The target was ribonuclease VapC26 from Mycobacterium tuberculosis.

Target sequence: MIIDTSALLAYFDAAEPDHAAVSECIDSSADALVVSPYVVAELDYLVATRVGVDAELAVLRELAGGAWELANCGAAEIEQAARIVTKYQDQRIGIADAANVVLADRYRTRTILTLDRRHFSALRPIGGGRFTVIP

Starting nanobody (VHH), numbered sequentially along the chain: QWQLVESGGGLVQAGGSLRLSCTASGRPIRGLSIGWYRQTAGNEREWVAFIAYDDSTYYADSVKGRFTISRDNAKNTVYLQMNSLKPEDTAVYYCARTLPFYVTPDSPDYWGQGTPVTVSS

Here is the predicted structure of the unmutated complex.
């Protein structure tokens, strides 16, 4: 499954209303838990600014611990992401959302874990069809 | 899917020692913050020991100097070495992953099943 920033924030924060639902999706999955470098950067910024540097370091150490598929995005993935941004210009998606569409194709999955359901319901897999948006 | 499984509990005489194990399956223990907790009949779980993401260790006052928490990433296990055991250490011992936002034992999120420890006079 491809995991978005909003879902990771809820996973790491028991005070989040959706924490239990996101935790069930992640903790029960047999699939690779794919996280883009852009999602890592967004998560890092939000945790550091909203919670503090001790929480930021704890999250980074957990991400580095081996449970997560930390995807690589080089020039080829950025070029594909730019085409996705172009296709969805009217929705003003950023590199993190576009890269998640690219990585869904690369990892051969249509499953997106996000709390931004309306946003991702408007995006389509590269090969056609629809994303399965969870929780 | 993953699990935390406690083992190593049993019956021991006062003054004895036990080593408890908290083994993860399905995910690595590396980079997690793990706490040990214990519960006596009719009481809430109380915190015992904590190992943070950076391997810093913390202990409840009642166990300082007697208990040691440690991590072995190669075995995917967190240990609780319990020395100089007392009858009041009799409890069911649980391990739990804590959430990273506060780096404290106050937010256990994912629990093992528990392992019983009995310390006899």
């Amino acid at each position: 499954m491809i995991i978005d920033t909003s879902a990771l924030l809820a996973y790491f924060d028991a005070a989040e209303p959706d924490h239990a639902a996101v935790s069930e999706c992640i903790d029960s999955s047999a699939d690779a838990l794919v996280v883009s470098p852009y999602v890592v950067a967004e998560l890092d910024y939000l945790v550091a600014t909203r919670v503090g540097v001790d929480a930021e370091l704890a999250v980074l150490r957990e991400l580095a611990g081996g449970a997560w598929e930390l995807a690589n995005c080089g020039a080829a993935e950025i070029e594909q992401a730019a085409r996705i941004v172009t296709k969805y210009q009217d929705q003003r998606i950023g590199i993190a959302d576009a890269a998640n569409v690219v990585l869904a194709d690369r990892y051969r999955t249509r499953t997106i874990l996000t709390l931004d359901r309306r946003h991702f319901s408007a995006l389509r897999p590269i090969g056609g069809g629809r994303f399965t948006v969870i929780p | 899917q993953w699990q935390l499984v406690e083992s190593g509990g049993g019956l021991v005489q006062a003054g004895g020692s036990l080593r408890l194990s908290c083994t993860a399956s399905g995910r690595p223990i590396r980079g997690l913050s793990i706490g040990w907790y214990r519960q006596t009949a009719g009481n809430e779980r109380e915190w015992v020991a904590f190992i943070a993401y950076d391997d810093s260790t913390y202990y409840a006052d009642s166990v300082k100097g007697r208990f040691t928490i440690s991590r072995d990433n190669a075995k995917n296990t967190v240990y609780l070495q319990m020395n100089s055991l007392k009858p009041e250490d009799t409890a069911v011992y649980y391990c739990a992953r804590t959430l990273p936002f506060y780096v404290t034992p106050d937010s256990p999120d994912y629990w093992g099943q528990g392992t019983p420890v009995t310390v006899s006079s």

All structures, and every verdict on whether a swap helped binding, were computed rather than measured.

## Variant 1

R97F + L99E gave a large predicted loss against the starting design, the first parent. Binder Arg97 had hydrogen-bonded to target Tyr11 and paired with target Glu62, while binder Leu99 lay against target Phe12, Ala14 and His19. The variant could not be placed reliably. Removing a positive charge and adding a negative one probably suited this acidic surface poorly.

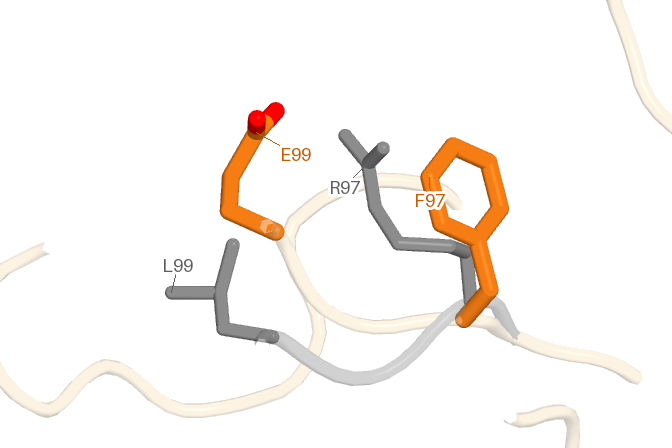
R97F + L99E, with the parent overlaid on the new pose, old side chains gray and new ones orange; target residues, elsewhere blue, are too distant to draw. The close-ups each come from a single predicted structure, whose polar contacts are dashed; the text goes by what most predictions agree on, which may be fewer bonds.

## Variant 2

P28T + A52S left predicted affinity about the same and was not kept. In CDR1, Pro28 had rested on the target's Gly65, Gly66 and Ala67 loop, and threonine gave up Gly65. Binder position 52 made no consistent target contact with either side chain.

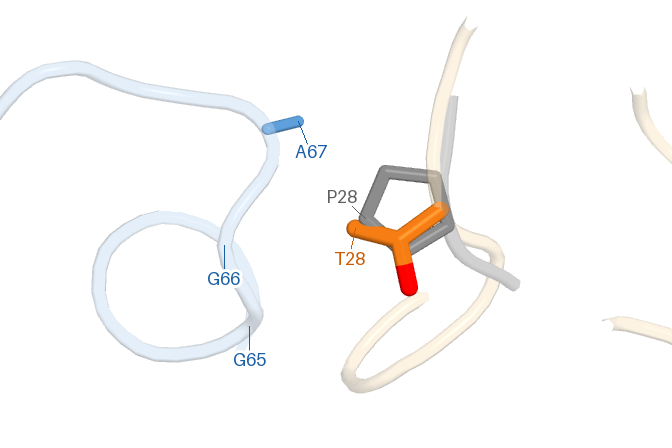
P28T beside target Gly65, Gly66 and Ala67.

## Variant 3

P100S was predicted to be neutral, so the parent stayed. In CDR3, serine retained proline's contacts with target Phe12, Ala58 and Val59 and hydrogen-bonded to target Glu62. Binder Arg27 and Arg97 lost their salt bridges to that glutamate, although Arg97 gained one to target Asp27, so the changes may have balanced.

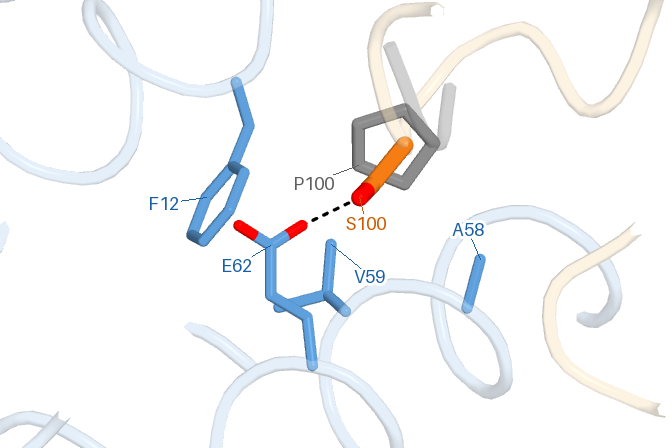
P100S with target Phe12, Ala58, Val59 and Glu62.

## Variant 4

P28T alone was expected to give a weaker binder and was dropped. Contact with target Gly65 again disappeared. Proline's rigid ring may help shape CDR1, but the contacts did not explain why the swap was tolerated alongside A52S.

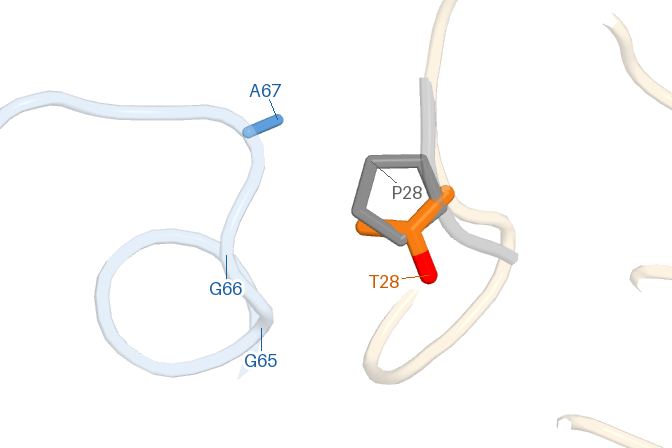
P28T against target Gly65, Gly66 and Ala67.

## Variant 5

T98V made no appreciable difference to predicted binding and was not adopted. Neither of these similarly sized side chains steadily touched the target, which may explain the tolerance at this CDR3 position.

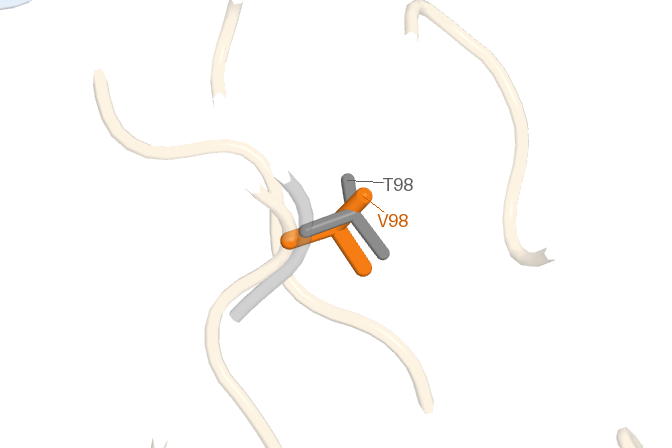
T98V, with no target residue near enough to draw.

## Variant 6

With L32Y + Y102M, the nanobody was far less likely to bind, by the model, and the parent stood. In CDR1, Leu32 had leaned on target Glu62, whereas Tyr102 in CDR3 had no lasting contact. No dependable complex emerged. The larger ring at 32 may have crowded the interface, though neither swap was tested alone.

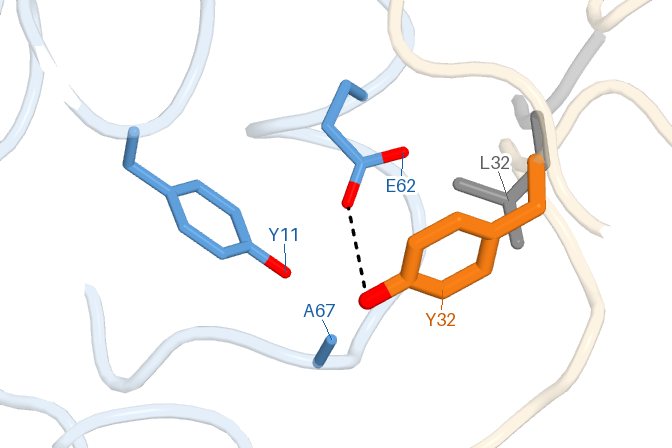
L32Y with target Tyr11, Glu62 and Ala67.

## Variant 7

Predicted affinity was far lower for R97S + V103R, which was discarded. Binder Val103 had touched target Asp54, and the variant's own placement was uncertain. Serine is probably too short to replace binder Arg97 at target Tyr11 and Glu62. Both variants lacking this arginine fared badly, suggesting that it mattered, although each carried another swap.

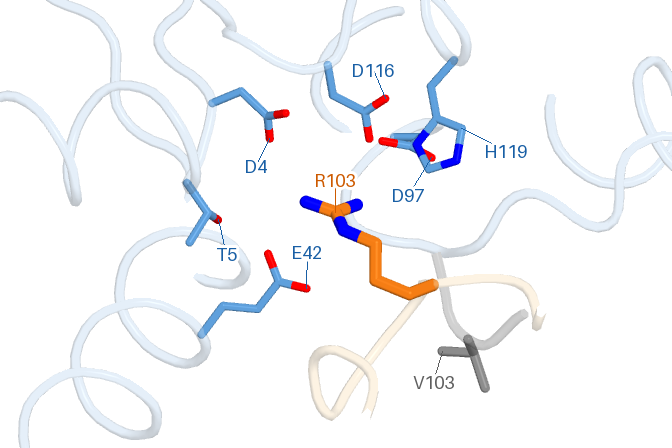
V103R, with the parent overlaid on the new pose, and target Asp4, Thr5, Glu42, Asp97, Asp116 and His119.

## Variant 8

V103L was expected to bind about as well as the parent, which was retained. Leucine met target Asp54 just as valine had, and extra hydrocarbon presumably offered little beside a carboxylate.

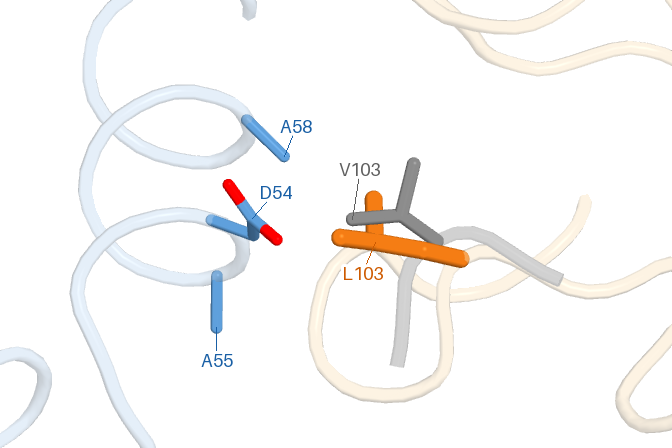
V103L near target Asp54, Ala55 and Ala58.

## Variant 9

L99T + F101L produced a predicted gain and became the parent. Binder Thr99 kept target Phe12 and Ala14 but released His19. Binder Leu101 lost target Val59, stayed against Phe12, Asp13, Val47 and Val51, and formed a backbone-to-backbone hydrogen bond with Phe12. The smaller side chains may together have let CDR3 settle closer to the target's main chain. Binder Arg97 also switched its salt bridge from target Glu62 to Asp27.

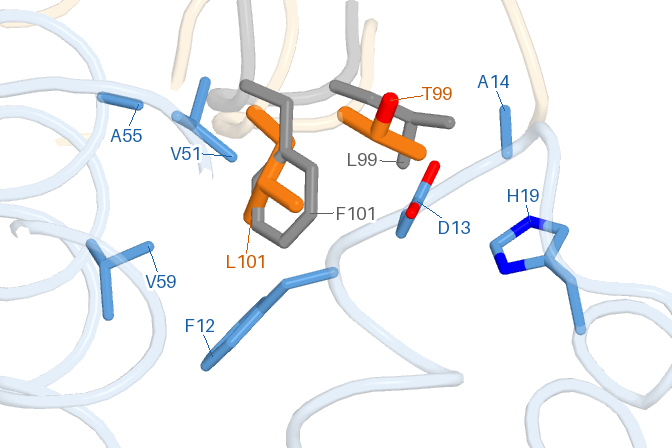
L99T + F101L with target Phe12, Asp13, Ala14, His19, Val51, Ala55 and Val59.

## Variant 10

G31H brought no predicted change and was left out. In CDR1, Gly31 had only grazed target Ala58, Arg61 and Glu62. Histidine lay against that arginine, but binder Pro28 and Arg30 lost target Gly65, perhaps cancelling any benefit.

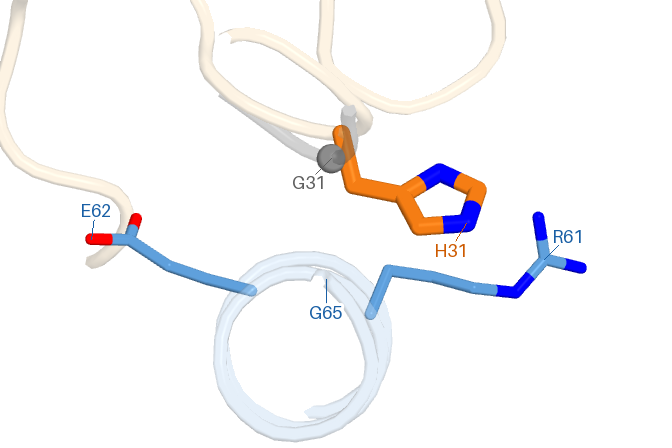
G31H beside target Arg61, Glu62 and Gly65.

## Variant 11

P28T + T99N was expected to be a much weaker binder and was rejected. The model gave no trustworthy arrangement. Asparagine lacks threonine's methyl group and may fit less well against target Phe12 and Ala14, but P28T had already been unfavorable alone, so the cause remained unclear.

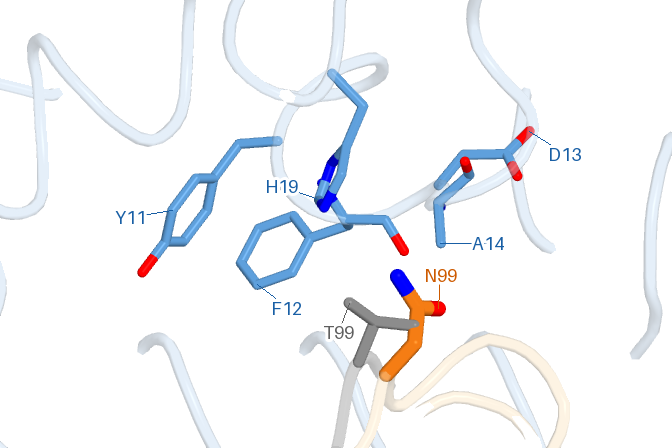
T99N with target Tyr11, Phe12, Asp13, Ala14 and His19.

## Variant 12

R27H caused a slight predicted loss, so arginine stayed. From CDR1, Arg27 had hydrogen-bonded to target Tyr11 and the Ile26 backbone and formed a salt bridge with target Asp27. Histidine kept only the contact with target Ala67, probably because it is shorter and mostly uncharged.

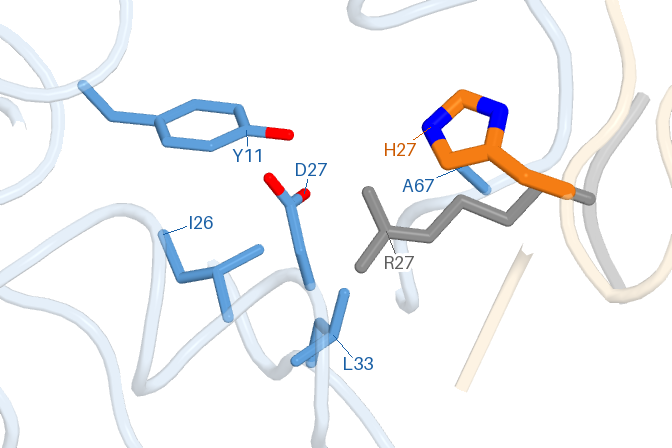
R27H with target Tyr11, Ile26, Asp27, Leu33 and Ala67.

## Variant 13

By the model, G31D + Y53I was far less likely to bind, and neither swap was kept. In CDR2, Tyr53 had covered Leu57, Ala58 and Arg61 on a target helix. The variant had no well-defined binding position. Losing that aromatic surface, placing an acid near target Glu62, or both could have been responsible.

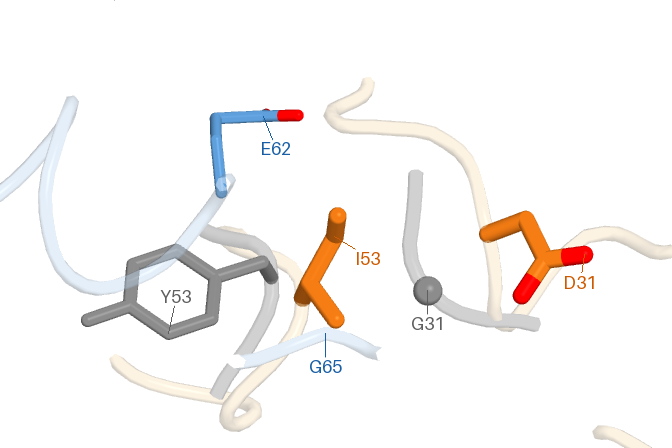
G31D + Y53I, with the parent overlaid on the new pose, and target Glu62 and Gly65.

## Variant 14

L101V + V103Y lowered predicted affinity and was set aside. Binder Val101 retained leucine's partners, while binder Tyr103 added a hydrogen bond to target Asp54 and contact with Ala58. Between them, binder Tyr102 lost the hydrogen bond it made to target Asp13 in the parent. The loop may have been less well seated despite its added contacts.

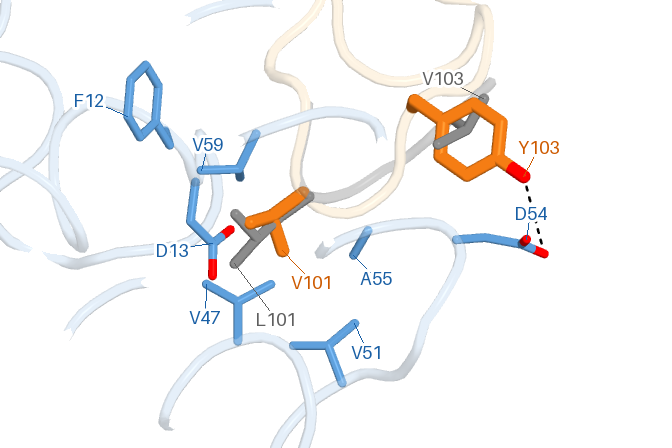
L101V + V103Y with target Phe12, Asp13, Val47, Val51, Asp54, Ala55 and Val59.

## Variant 15

Predicted affinity was slightly higher with Y102H, which was carried forward. Histidine preserved tyrosine's hydrogen bond to target Asp13, and binder Thr99 gained contact with the same aspartate. The smaller polar ring may have fitted this target loop more easily.

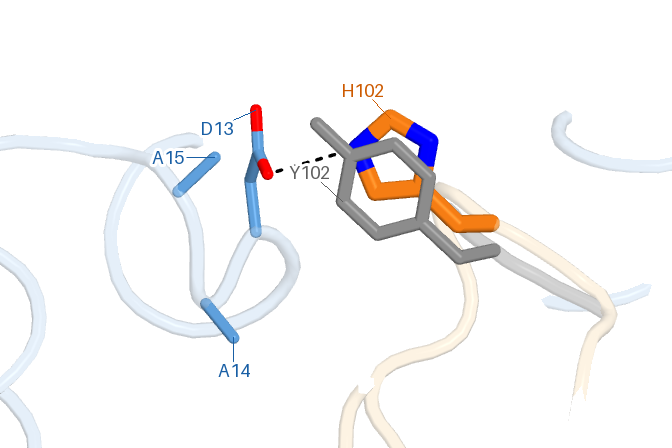
Y102H beside target Asp13, Ala14 and Ala15.

## Variant 16

R30K + P100A was expected to be a slightly stronger binder and became the parent. Binder Lys30 touched target Gly65 as arginine had. Binder Ala100 kept proline's contacts and added a backbone-to-backbone hydrogen bond with target Phe12, whose main chain also bonded to binder Thr99. Unlike proline, alanine has a backbone NH to donate, which may have helped. However, the swaps were not separated, and serine, which also has one, had been neutral in an earlier parent.

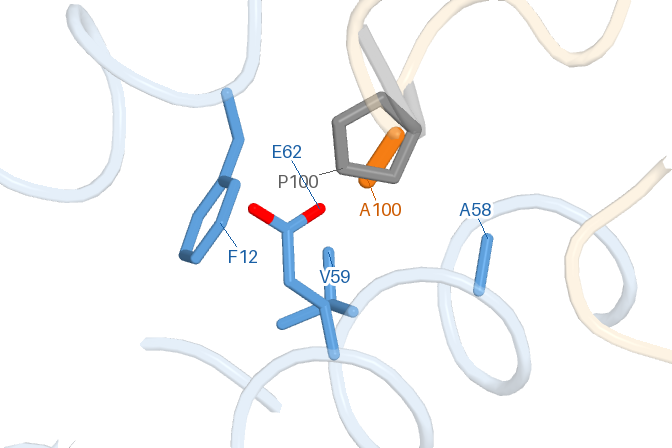
P100A with target Phe12, Ala58, Val59 and Glu62.

## Variant 17

L32I + H102Y gave a slight predicted loss and was not retained. Binder Ile32 still met target Glu62, and binder Tyr102 held target Asp13 while reaching Ala15. Binder Thr99, however, lost its hydrogen bond to the target Phe12 backbone. The result agreed with the earlier preference for histidine at 102, though isoleucine may have contributed.

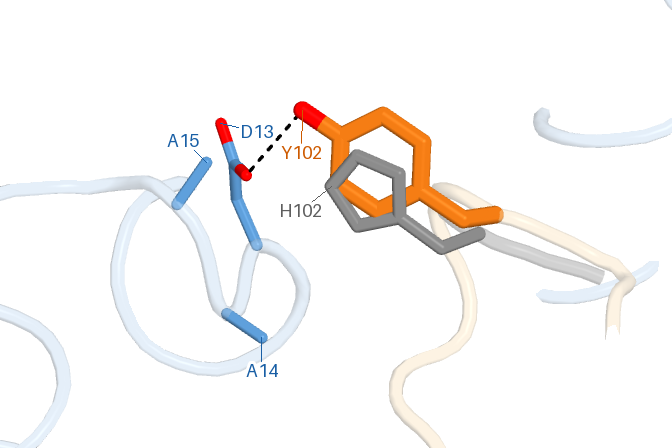
H102Y beside target Asp13, Ala14 and Ala15.

## Variant 18

P28T + L101F was less likely to bind, by the model, leaving the parent in place. Binder Phe101 regained target Val59 and kept the backbone bond to Phe12, so that bond did not require leucine. Binder Thr28 retained proline's partners, but neighboring Arg27 lost its bond to the target Ile26 backbone. P28T alone could have accounted for the decline.

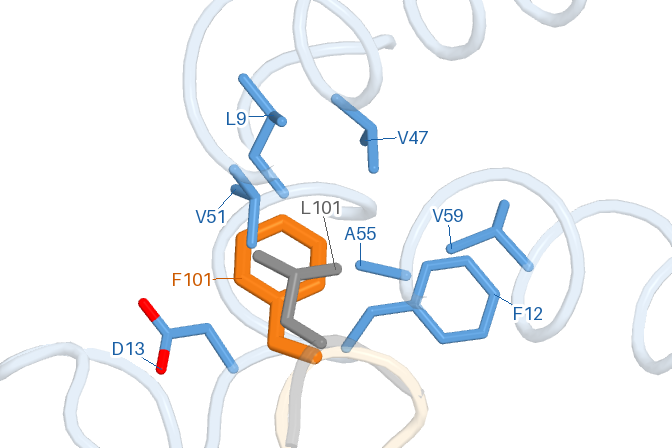
L101F with target Leu9, Phe12, Asp13, Val47, Val51, Ala55 and Val59.

## Variant 19

P28T + D109Y led to a large predicted loss and was discarded. In CDR3, Asp109 had hydrogen-bonded to target His19, whereas tyrosine merely rested against it. Binder Thr28 lost target Gly65, and binder Arg97 lost its salt bridge to target Asp27. The drop exceeded that of P28T alone in an earlier parent, suggesting that these polar links mattered.

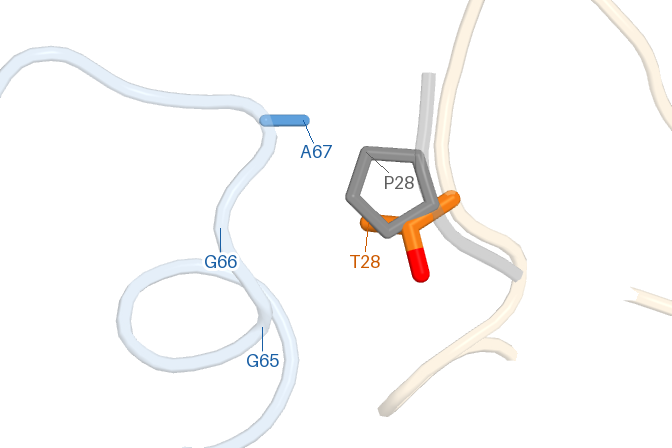
P28T near target Gly65, Gly66 and Ala67.

## Resulting design

The best design was variant 16, carrying R30K + L99T + P100A + F101L + Y102H. Its interface was modelled with confidence, and it was expected to be a far stronger binder than the starting nanobody.

Final sequence: QWQLVESGGGLVQAGGSLRLSCTASGRPIKGLSIGWYRQTAGNEREWVAFIAYDDSTYYADSVKGRFTISRDNAKNTVYLQMNSLKPEDTAVYYCARTTALHVTPDSPDYWGQGTPVTVSS

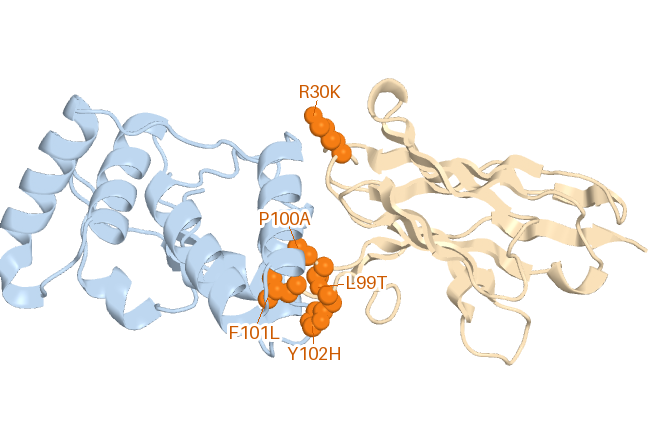
The final complex, with the target pale blue, the binder pale orange and side chains differing from the start as orange spheres.

Against this target, the predictions favored compact CDR3 residues along the target's Phe12 to Ala14 backbone. These were a small hydroxyl-bearing threonine at 99, alanine at 100, a hydrophobic leucine at 101 facing target Val47 and Val51, and histidine at 102 bonding to target Asp13. Only the histidine's benefit was isolated. They also favored keeping binder Arg27 and Arg97 as long cations near target Asp27, binder Asp109 beside target His19, binder Pro28 on the target's Gly65 to Ala67 loop, and binder Leu32 and Tyr53 against the preceding target helix.

The predictions argued against histidine at binder position 27 and, in most settings, threonine at 28. On the weaker evidence of paired swaps, they also disfavored replacing binder Arg97 or Tyr53, adding acids at 31 or 99, and placing bulky tyrosines at 32, 103 or 109.